# Fitting a nanobody to the end of a ComEA helix

The surface this nanobody covers is the end of a helix and the short loop that follows it, where charged side chains sit beside a leucine and the backbone offers hydrogen-bonding groups. It belongs to competence protein ComEA from an unclassified Bermanella.

Target sequence: MLFTIRLKRLSLCLLATMLCSMPVLAQTDDQNDAQPSAQPASKSTQVDINTANEAQLSQLSQVGKKKAQEIIRHRELNGPFKTVEDLVKVKGIGQNTLEKNRGRLLAGQ

Starting nanobody: QVQLQESGGGLVQAGGSLRLSCAASGSTSGIVRMGWYRQAPGKQRELLASIFRSGTIIYADSVKDRFTISRDNAKNTVYLQINSLKPEDTAVYYCNSRKFETPSTIADYWGQGTQVTVSS

The predicted pose of the binder on its target:
Amino acid sequence: MLFTIRLKRLSLCLLATMLCSMPVLAQTDDQNDAQPSAQPASKSTQVDINTANEAQLSQLSQVGKKKAQEIIRHRELNGPFKTVEDLVKVKGIGQNTLEKNRGRLLAGQ
Amino acid sequence: QVQLQESGGGLVQAGGSLRLSCAASGSTSGIVRMGWYRQAPGKQRELLASIFRSGTIIYADSVKDRFTISRDNAKNTVYLQINSLKPEDTAVYYCNSRKFETPSTIADYWGQGTQVTVSS
Repeated sequence: MLFTIRLKRLSLCLLATMLCSMPVLAQTDDQNDAQPSAQPASKSTQVDINTANEAQLSQLSQVGKKKAQEIIRHRELNGPFKTVEDLVKVKGIGQNTLEKNRGRLLAGQ
Repeated sequence: QVQLQESGGGLVQAGGSLRLSCAASGSTSGIVRMGWYRQAPGKQRELLASIFRSGTIIYADSVKDRFTISRDNAKNTVYLQINSLKPEDTAVYYCNSRKFETPSTIADYWGQGTQVTVSS
């Protein structure tokens, strides 16, 4: 049985934002203690090597279609990467490629 | 093609344990991962545990202290030991295998599931 993973829970995110409309009335004095760890730009520019598809991986510097496929193959054969540094274990990816992309990489669990 | 057969489900009292088995047959040489999922009524199917060909094991946080996945390569069988069962563990438990069919094609195979019912 072939199963299509429909993880596109984008709809879930928009519902959550609707829920948050209520708290606005109470944060009087606390001024938004800026959620510094959760910068929206960071999630839109980061590539999670454990979940990214081929197209997303191919946007990394020095990572074309073949290297993106090798990343996916490696995580399928060996399990998720534990750190972004583990990316150098992938065929065709060395330290130079890792360093060029380091600021854009996540190894999510 | 891969065929998966689960067994070991049933009715058990809260606090009890069950050991689920999943035997793989057919063209199993390309399997790179086997795992266990469950689906309760009205809920989405959720991953519980995976074991990769490399031996790497991953657990969902919700079950990592109560569930243990293991493998017998000689029998092409994976097991899920489920301990300290709670009524909320009631679900159909599914075995999954992931296999490379070609260098660029990945397929998932699913068993028919085994019911686990935990009475309080």

Numbering runs sequentially along each chain, without an antibody scheme. Residues are the nanobody's unless marked as ComEA's or the target's.

All three binding loops, or CDRs, meet the target at the start. CDR1 and CDR3 lie against the helix around ComEA's Glu76 and Leu77, while CDR2 reaches over target Asn78, Gly79 and Pro80. Every structure and outcome here is computed, and none has been measured.

## Design 1: p.Phe52Ser/p.Arg98Tyr

This pair comes out behind the starting nanobody in the prediction. In CDR2, Phe52 rests on ComEA's Glu76, Asn78, Gly79 and Pro80, and in CDR3, Arg98 forms a salt bridge to that same glutamate. Serine removes the ring, tyrosine removes the charge, and the variant cannot be placed reliably. Either change could be responsible.

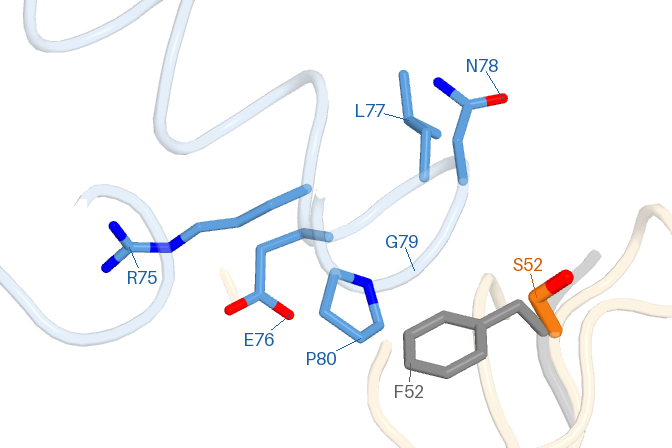
The p.Phe52Ser change, overlaid on the earlier pose, with the old side chain gray, the new one orange and target Arg75 to Pro80 blue. In every panel, a dashed line is a polar contact in that particular model; some don't hold up in repeat predictions, and the text doesn't count them.

## Design 2: p.Ala107Ser/p.Tyr109Ser

Two serines in CDR3 leave the prediction about level, so the starting nanobody stays. The pose moves, but neither position holds a lasting contact with ComEA before or after, which may be why even losing a bulky tyrosine matters little.

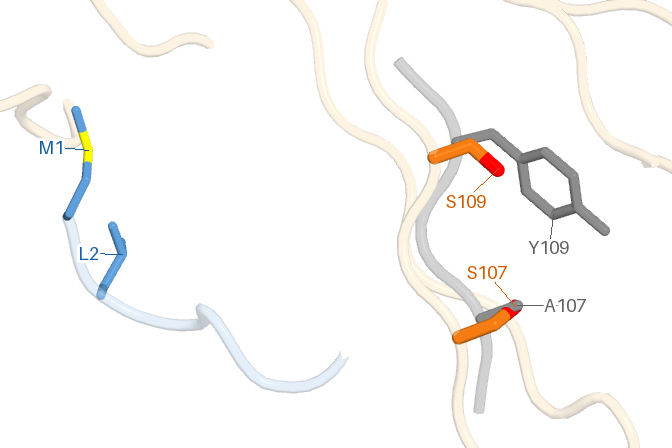
The p.Ala107Ser/p.Tyr109Ser changes with target Met1 and Leu2.

## Design 3: p.Phe52Ala/p.Thr102Ile

The result is a predicted loss, with no dependable pose. Alanine's methyl group cannot span the target's helix end and loop as Phe52 does. Since Thr102 in CDR3 has no stable contact to give up, the missing ring is the likelier cause.

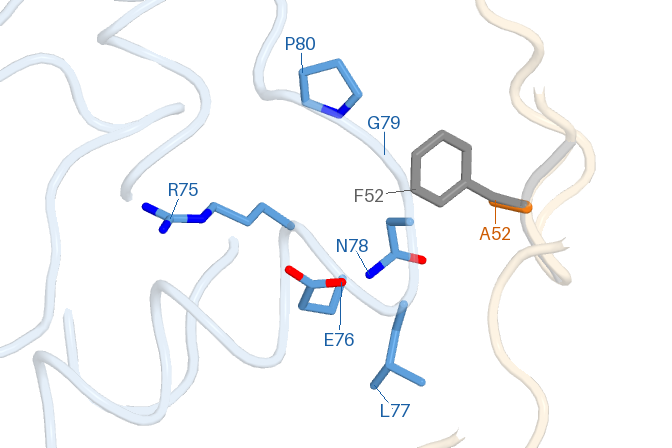
The p.Phe52Ala change on the earlier pose, with target Arg75 to Pro80.

## Design 4: p.Val32Lys/p.Asp108Tyr/p.Tyr109Trp

Together these fall behind the start in the prediction. Val32 in CDR1 sits against ComEA's Glu76 and Leu77, Asp108 only grazes target Leu2 and Phe3, and Tyr109 has no regular partner. A long, charged lysine may fit poorly beside the target's Leu77, though the new placement is too uncertain to tell.

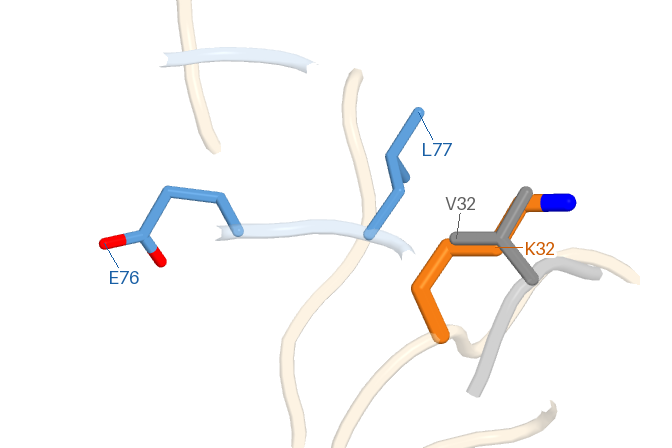
The p.Val32Lys change with target Glu76 and Leu77.

## Design 5: p.Phe100Ile/p.Pro103Asn

Changing these CDR3 residues brings a predicted loss. Phe100 lies across ComEA's Arg73, Glu76 and Leu77, and the backbone of Pro103 hydrogen-bonds to that arginine. No clear pose emerges afterwards, perhaps because isoleucine lacks a flat face or because asparagine loosens a loop that proline restrains.

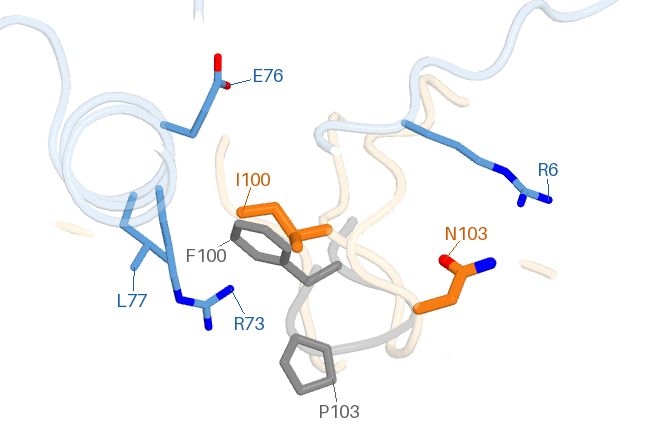
The p.Phe100Ile/p.Pro103Asn changes with target Arg6, Arg73, Glu76 and Leu77.

## Design 6: p.Phe52Ile/p.Ile58Ser/p.Tyr109Gln

The prediction puts this design behind the start and leaves its position unresolved. Phe52 and Ile58 both lean on ComEA's Pro80, whereas Tyr109 makes no consistent contact. Shrinking both CDR2 side chains plausibly removes the nonpolar surface that suits a proline ring.

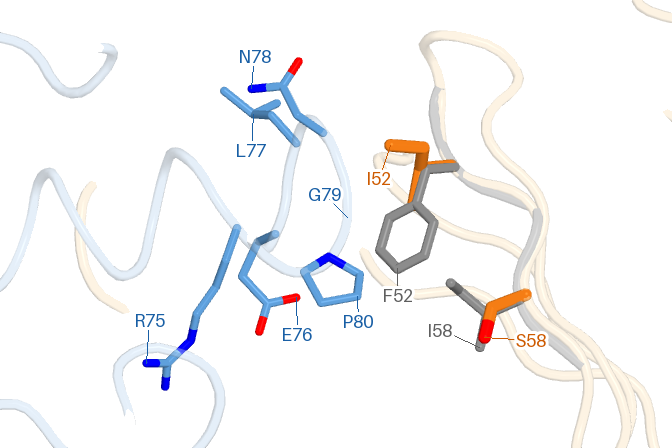
The p.Phe52Ile/p.Ile58Ser changes on the earlier pose, with target Arg75 to Pro80.

## Design 7: p.Thr56Ile/p.Asp108Pro

A predicted loss follows, without a trustworthy pose. Thr56 in CDR2 hydrogen-bonds to the backbone of ComEA's Asn78, which an isoleucine side chain cannot do. Asp108 only brushes the target's N-terminus, but proline there could reshape CDR3, so either change may contribute.

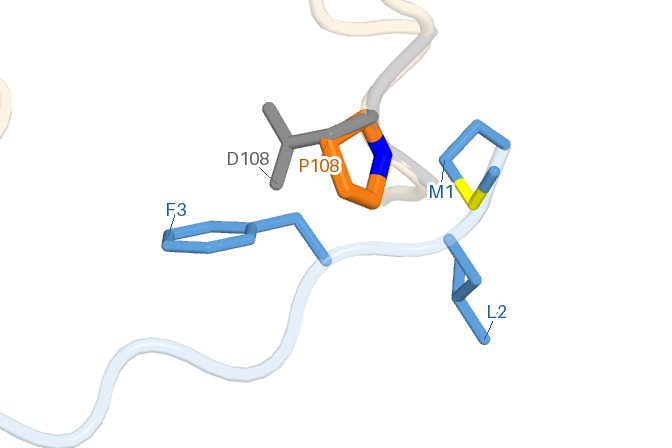
The p.Asp108Pro change on the earlier pose, with target Met1, Leu2 and Phe3.

## Design 8: p.Phe52His/p.Phe100Asp

This design also trails the start in the prediction. Both phenylalanines touch ComEA's Glu76, and their replacements yield no convincing arrangement. Histidine is a smaller, more polar ring, while aspartate would bring a negative charge near that glutamate. Poorer packing and repulsion are both plausible.

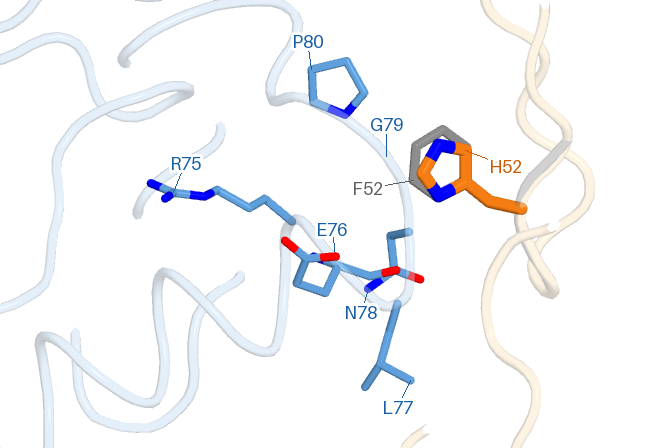
The p.Phe52His change on the earlier pose, with target Arg75 to Pro80.

## Design 9: p.Phe52Tyr/p.Ser54Arg/p.Ser104Thr

These changes give a predicted gain, making this the best design so far. In a shifted pose, Tyr52 keeps the phenylalanine's contacts and adds ComEA's Leu77. Where Ser54 bonds to the backbone of target Asn78, Arg54 rests against both Leu77 and Asn78 and makes a backbone-to-backbone hydrogen bond with the leucine. Position 104, previously without a stable partner, now grazes target Gln69.

Fuller coverage of the helix end may explain the gain, though no change is tested alone. The shift also brings the nanobody's Arg53 close to another positive charge, ComEA's Arg73.

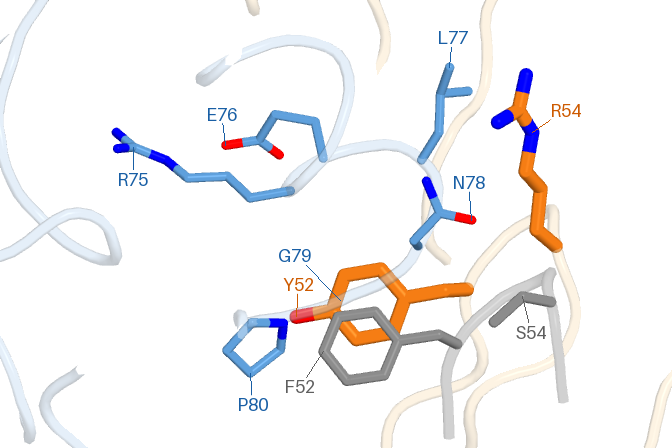
The p.Phe52Tyr/p.Ser54Arg changes with target Arg75 to Pro80.

## Design 10: p.Val32Asn/p.Tyr52Arg

Against design 9, the predicted loss is large. Val32 and Tyr52 both contact ComEA's Glu76 and Leu77, and the variant finds no reliable position. A polar amide and a flexible, charged arginine are probably poor substitutes around the leucine.

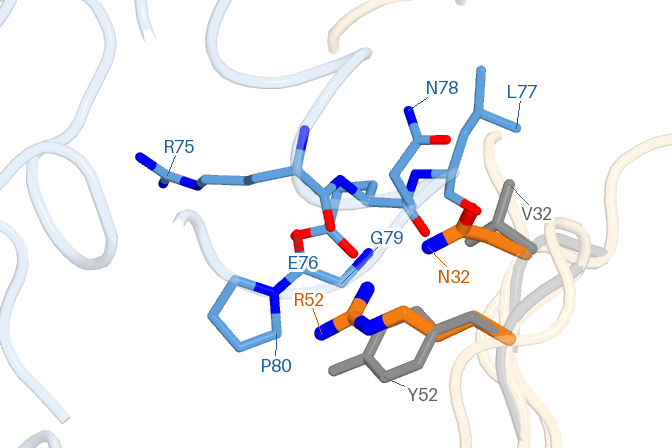
The p.Val32Asn/p.Tyr52Arg changes on the earlier pose, with target Arg75 to Pro80.

## Design 11: p.Arg98Ala/p.Phe100Gln

This pair lands far behind design 9 in the prediction. Alanine cannot keep Arg98's salt bridge to ComEA's Glu76, and glutamine replaces the ring lying on target Arg73 and Glu76. CDR3 may lose much of its fit to the helix, although no firm pose is available to show it.

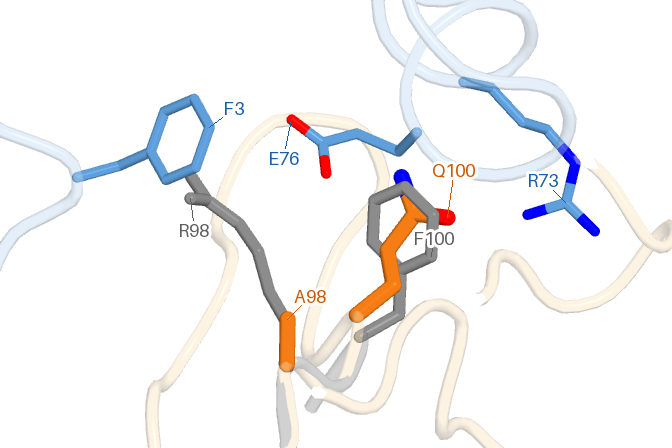
The p.Arg98Ala/p.Phe100Gln changes on the earlier pose, with target Phe3, Arg73 and Glu76.

## Design 12: p.Arg53Ala/p.Ile106Thr

This pair comes out ahead of design 9 in the prediction, and both changes are carried forward. Alanine removes the positive charge near ComEA's Arg73 and lightly touches target Leu77. Thr106 sits against target Glu76 as isoleucine does, while Tyr52 loses that contact as the pose adjusts. Relief of charge repulsion is a reasonable explanation, but the more polar threonine may also suit its acidic neighbor.

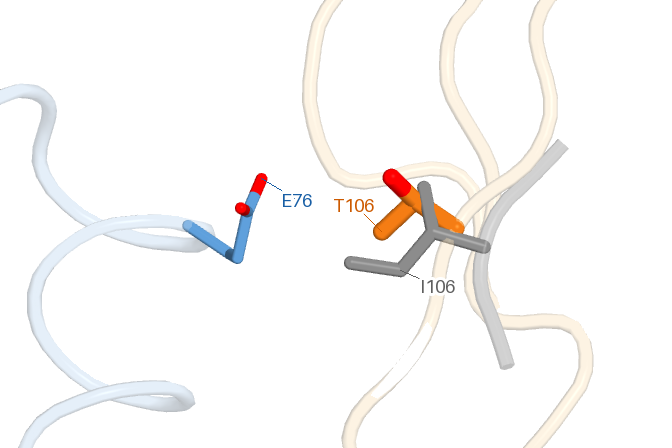
The p.Ile106Thr change with target Glu76, the old binder overlaid on the new pose.

## Design 13: p.Ile31Leu/p.Tyr52Arg/p.Arg98Leu

A large predicted loss separates this design from design 12, and its placement is uncertain. Beforehand, Ile31 has no persistent contact and Arg98 only skims ComEA's Glu76, whereas Tyr52 covers target Leu77 through Pro80. That makes losing the tyrosine the leading suspect.

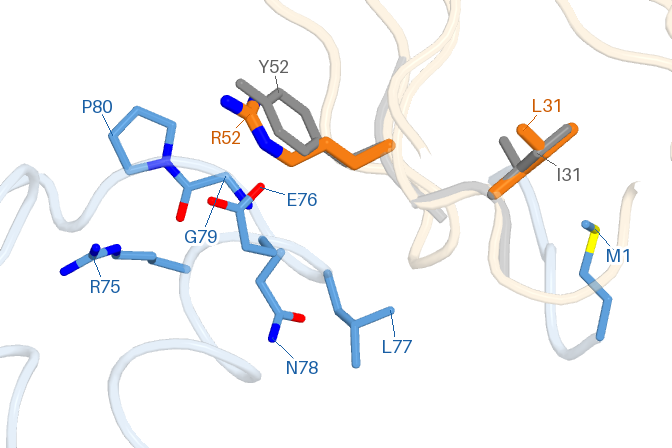
The p.Ile31Leu/p.Tyr52Arg changes on the earlier pose, with target Met1 and Arg75 to Pro80.

## Design 14: p.Thr56Asn/p.Thr102Gly

With a predicted gain over design 12, this becomes the best design so far. Asn56 preserves threonine's hydrogen bond to the backbone of ComEA's Asn78, and position 102 still has no lasting contact. The pose moves, taking Tyr52 off target Pro80. These contacts do not explain the gain, though glycine might let CDR3 bend more comfortably.

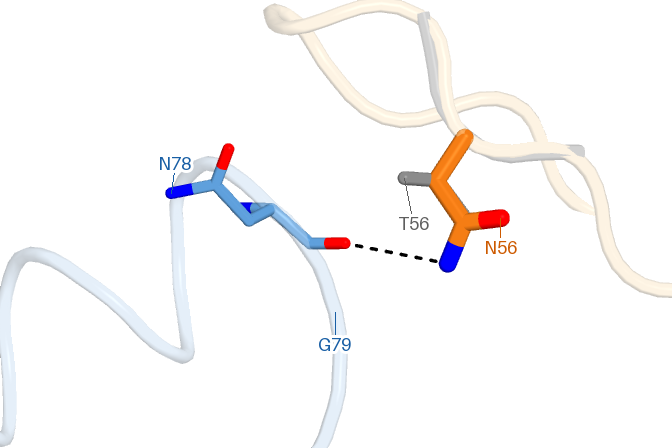
The p.Thr56Asn change with target Asn78 and Gly79, the old binder overlaid on the new pose.

## Design 15: p.Tyr52Met/p.Arg98Lys/p.Phe100Leu

The prediction places this trio far behind design 14, with no settled pose. Tyr52 lies on ComEA's Leu77 to Gly79, Phe100 lies on target Arg73, Glu76 and Leu77, and Arg98 makes only a glancing contact. The replacements keep the charge and offer nonpolar bulk, which suggests that the shape of the rings matters.

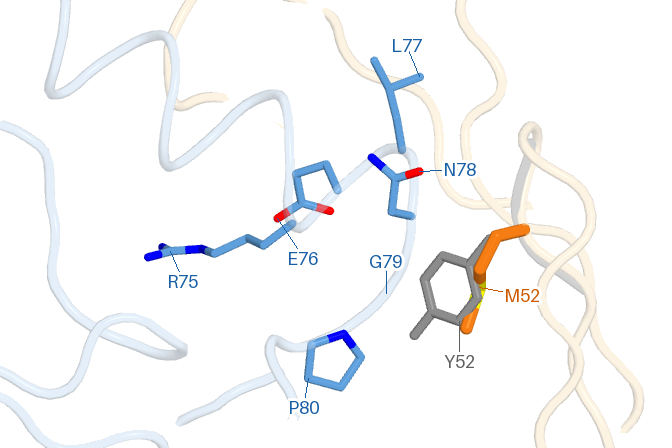
The p.Tyr52Met change on the earlier pose, with target Arg75 to Pro80.

## Design 16: p.Arg98Trp/p.Pro103Tyr

The outcome is roughly a predicted tie with design 14, and neither change is kept. Pro103 just reaches ComEA's Gln69 and Arg73. In an altered pose, Tyr103 presses against both, hydrogen-bonds to target Glu70 and bonds through its backbone to the arginine. Trp98 gives up a faint contact with target Glu76. The two changes may offset each other, or the new contacts may add little.

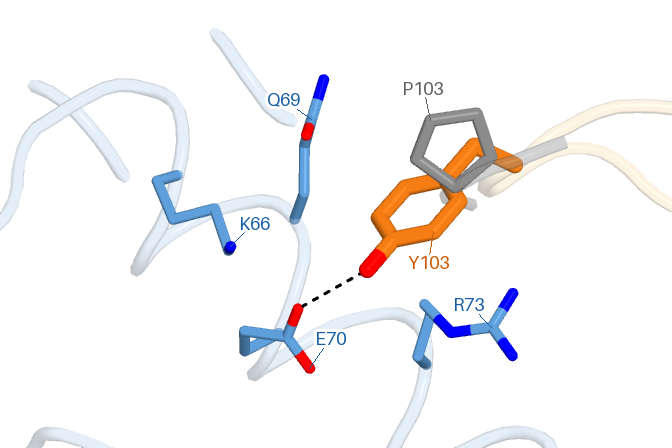
The p.Pro103Tyr change with target Lys66, Gln69, Glu70 and Arg73.

## Design 17: p.Ile58Leu/p.Arg98Val/p.Thr106Val

Here the predicted loss against design 14 is large. Leu58 still meets ComEA's Pro80, Val106 still meets target Glu76, and Val98 drops only a marginal contact with that glutamate. The shifted pose even gives the nanobody's Arg33 a salt bridge to it. The contacts do not account for this result.

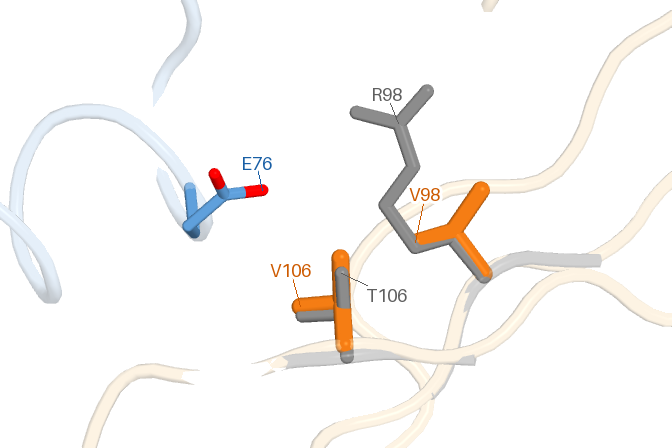
The p.Arg98Val/p.Thr106Val changes with target Glu76, the old binder overlaid on the new pose.

## Design 18: p.Tyr52Lys/p.Pro103Tyr/p.Thr104Gln

This combination comes out far behind design 14 in the prediction and cannot be positioned with confidence. Lysine removes the ring over ComEA's Leu77 to Gly79, and glutamine replaces a threonine that now nestles against target Gln69 and Ile72. Tyr103 appears without a net loss in design 16, so the other two changes seem likelier causes.

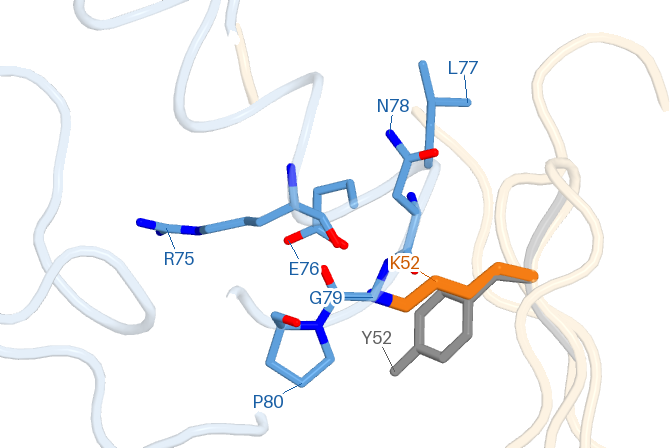
The p.Tyr52Lys change on the earlier pose, with target Arg75 to Pro80.

## The overall best design

Design 14 finishes far ahead of the starting nanobody in the prediction, with moderate confidence in its modelled interface. It carries p.Phe52Tyr/p.Arg53Ala/p.Ser54Arg/p.Thr56Asn/p.Thr102Gly/p.Ser104Thr/p.Ile106Thr.

Final nanobody: QVQLQESGGGLVQAGGSLRLSCAASGSTSGIVRMGWYRQAPGKQRELLASIYARGNIIYADSVKDRFTISRDNAKNTVYLQINSLKPEDTAVYYCNSRKFEGPTTTADYWGQGTQVTVSS

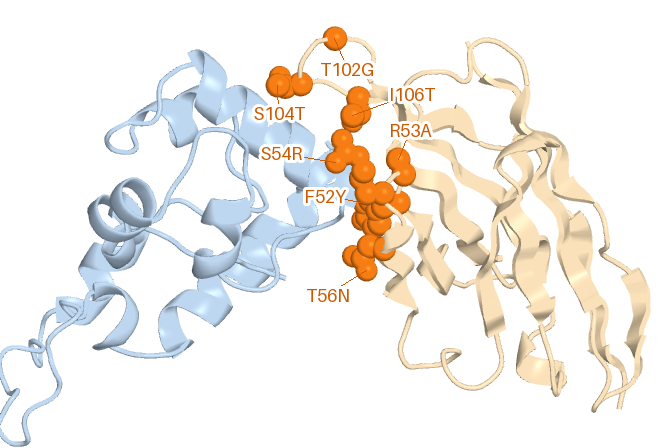
The whole final complex, with ComEA pale blue, the nanobody pale orange and side chains that differ from the start as orange spheres.

## What ComEA wants from a binder

The predictions favor two aromatic rings around the helix end: tyrosine or phenylalanine at position 52, over target Asn78 and Gly79, and phenylalanine at 100, across target Arg73, Glu76 and Leu77. Nonpolar Val32 and Ile58 support them at ComEA's Leu77 and Pro80, respectively.

They also favor hydrogen bonds to the target's backbone, from the main chain of Ala53 and Arg54 to ComEA's Leu77 and from a small polar residue at 56 to ComEA's Asn78. Along the helix, compact threonines fit at 104, against target Gln69 and Ile72, and at 106, against target Glu76.

The predictions argue against small, aliphatic or charged replacements for either ring, against histidine at 52, and probably against a positive charge at 53 near ComEA's Arg73. Extra contacts alone are a poor guide, since a new salt bridge can accompany a large predicted loss and the best design does without the original one from Arg98. Because every design combines changes, each preference for a single position remains an inference.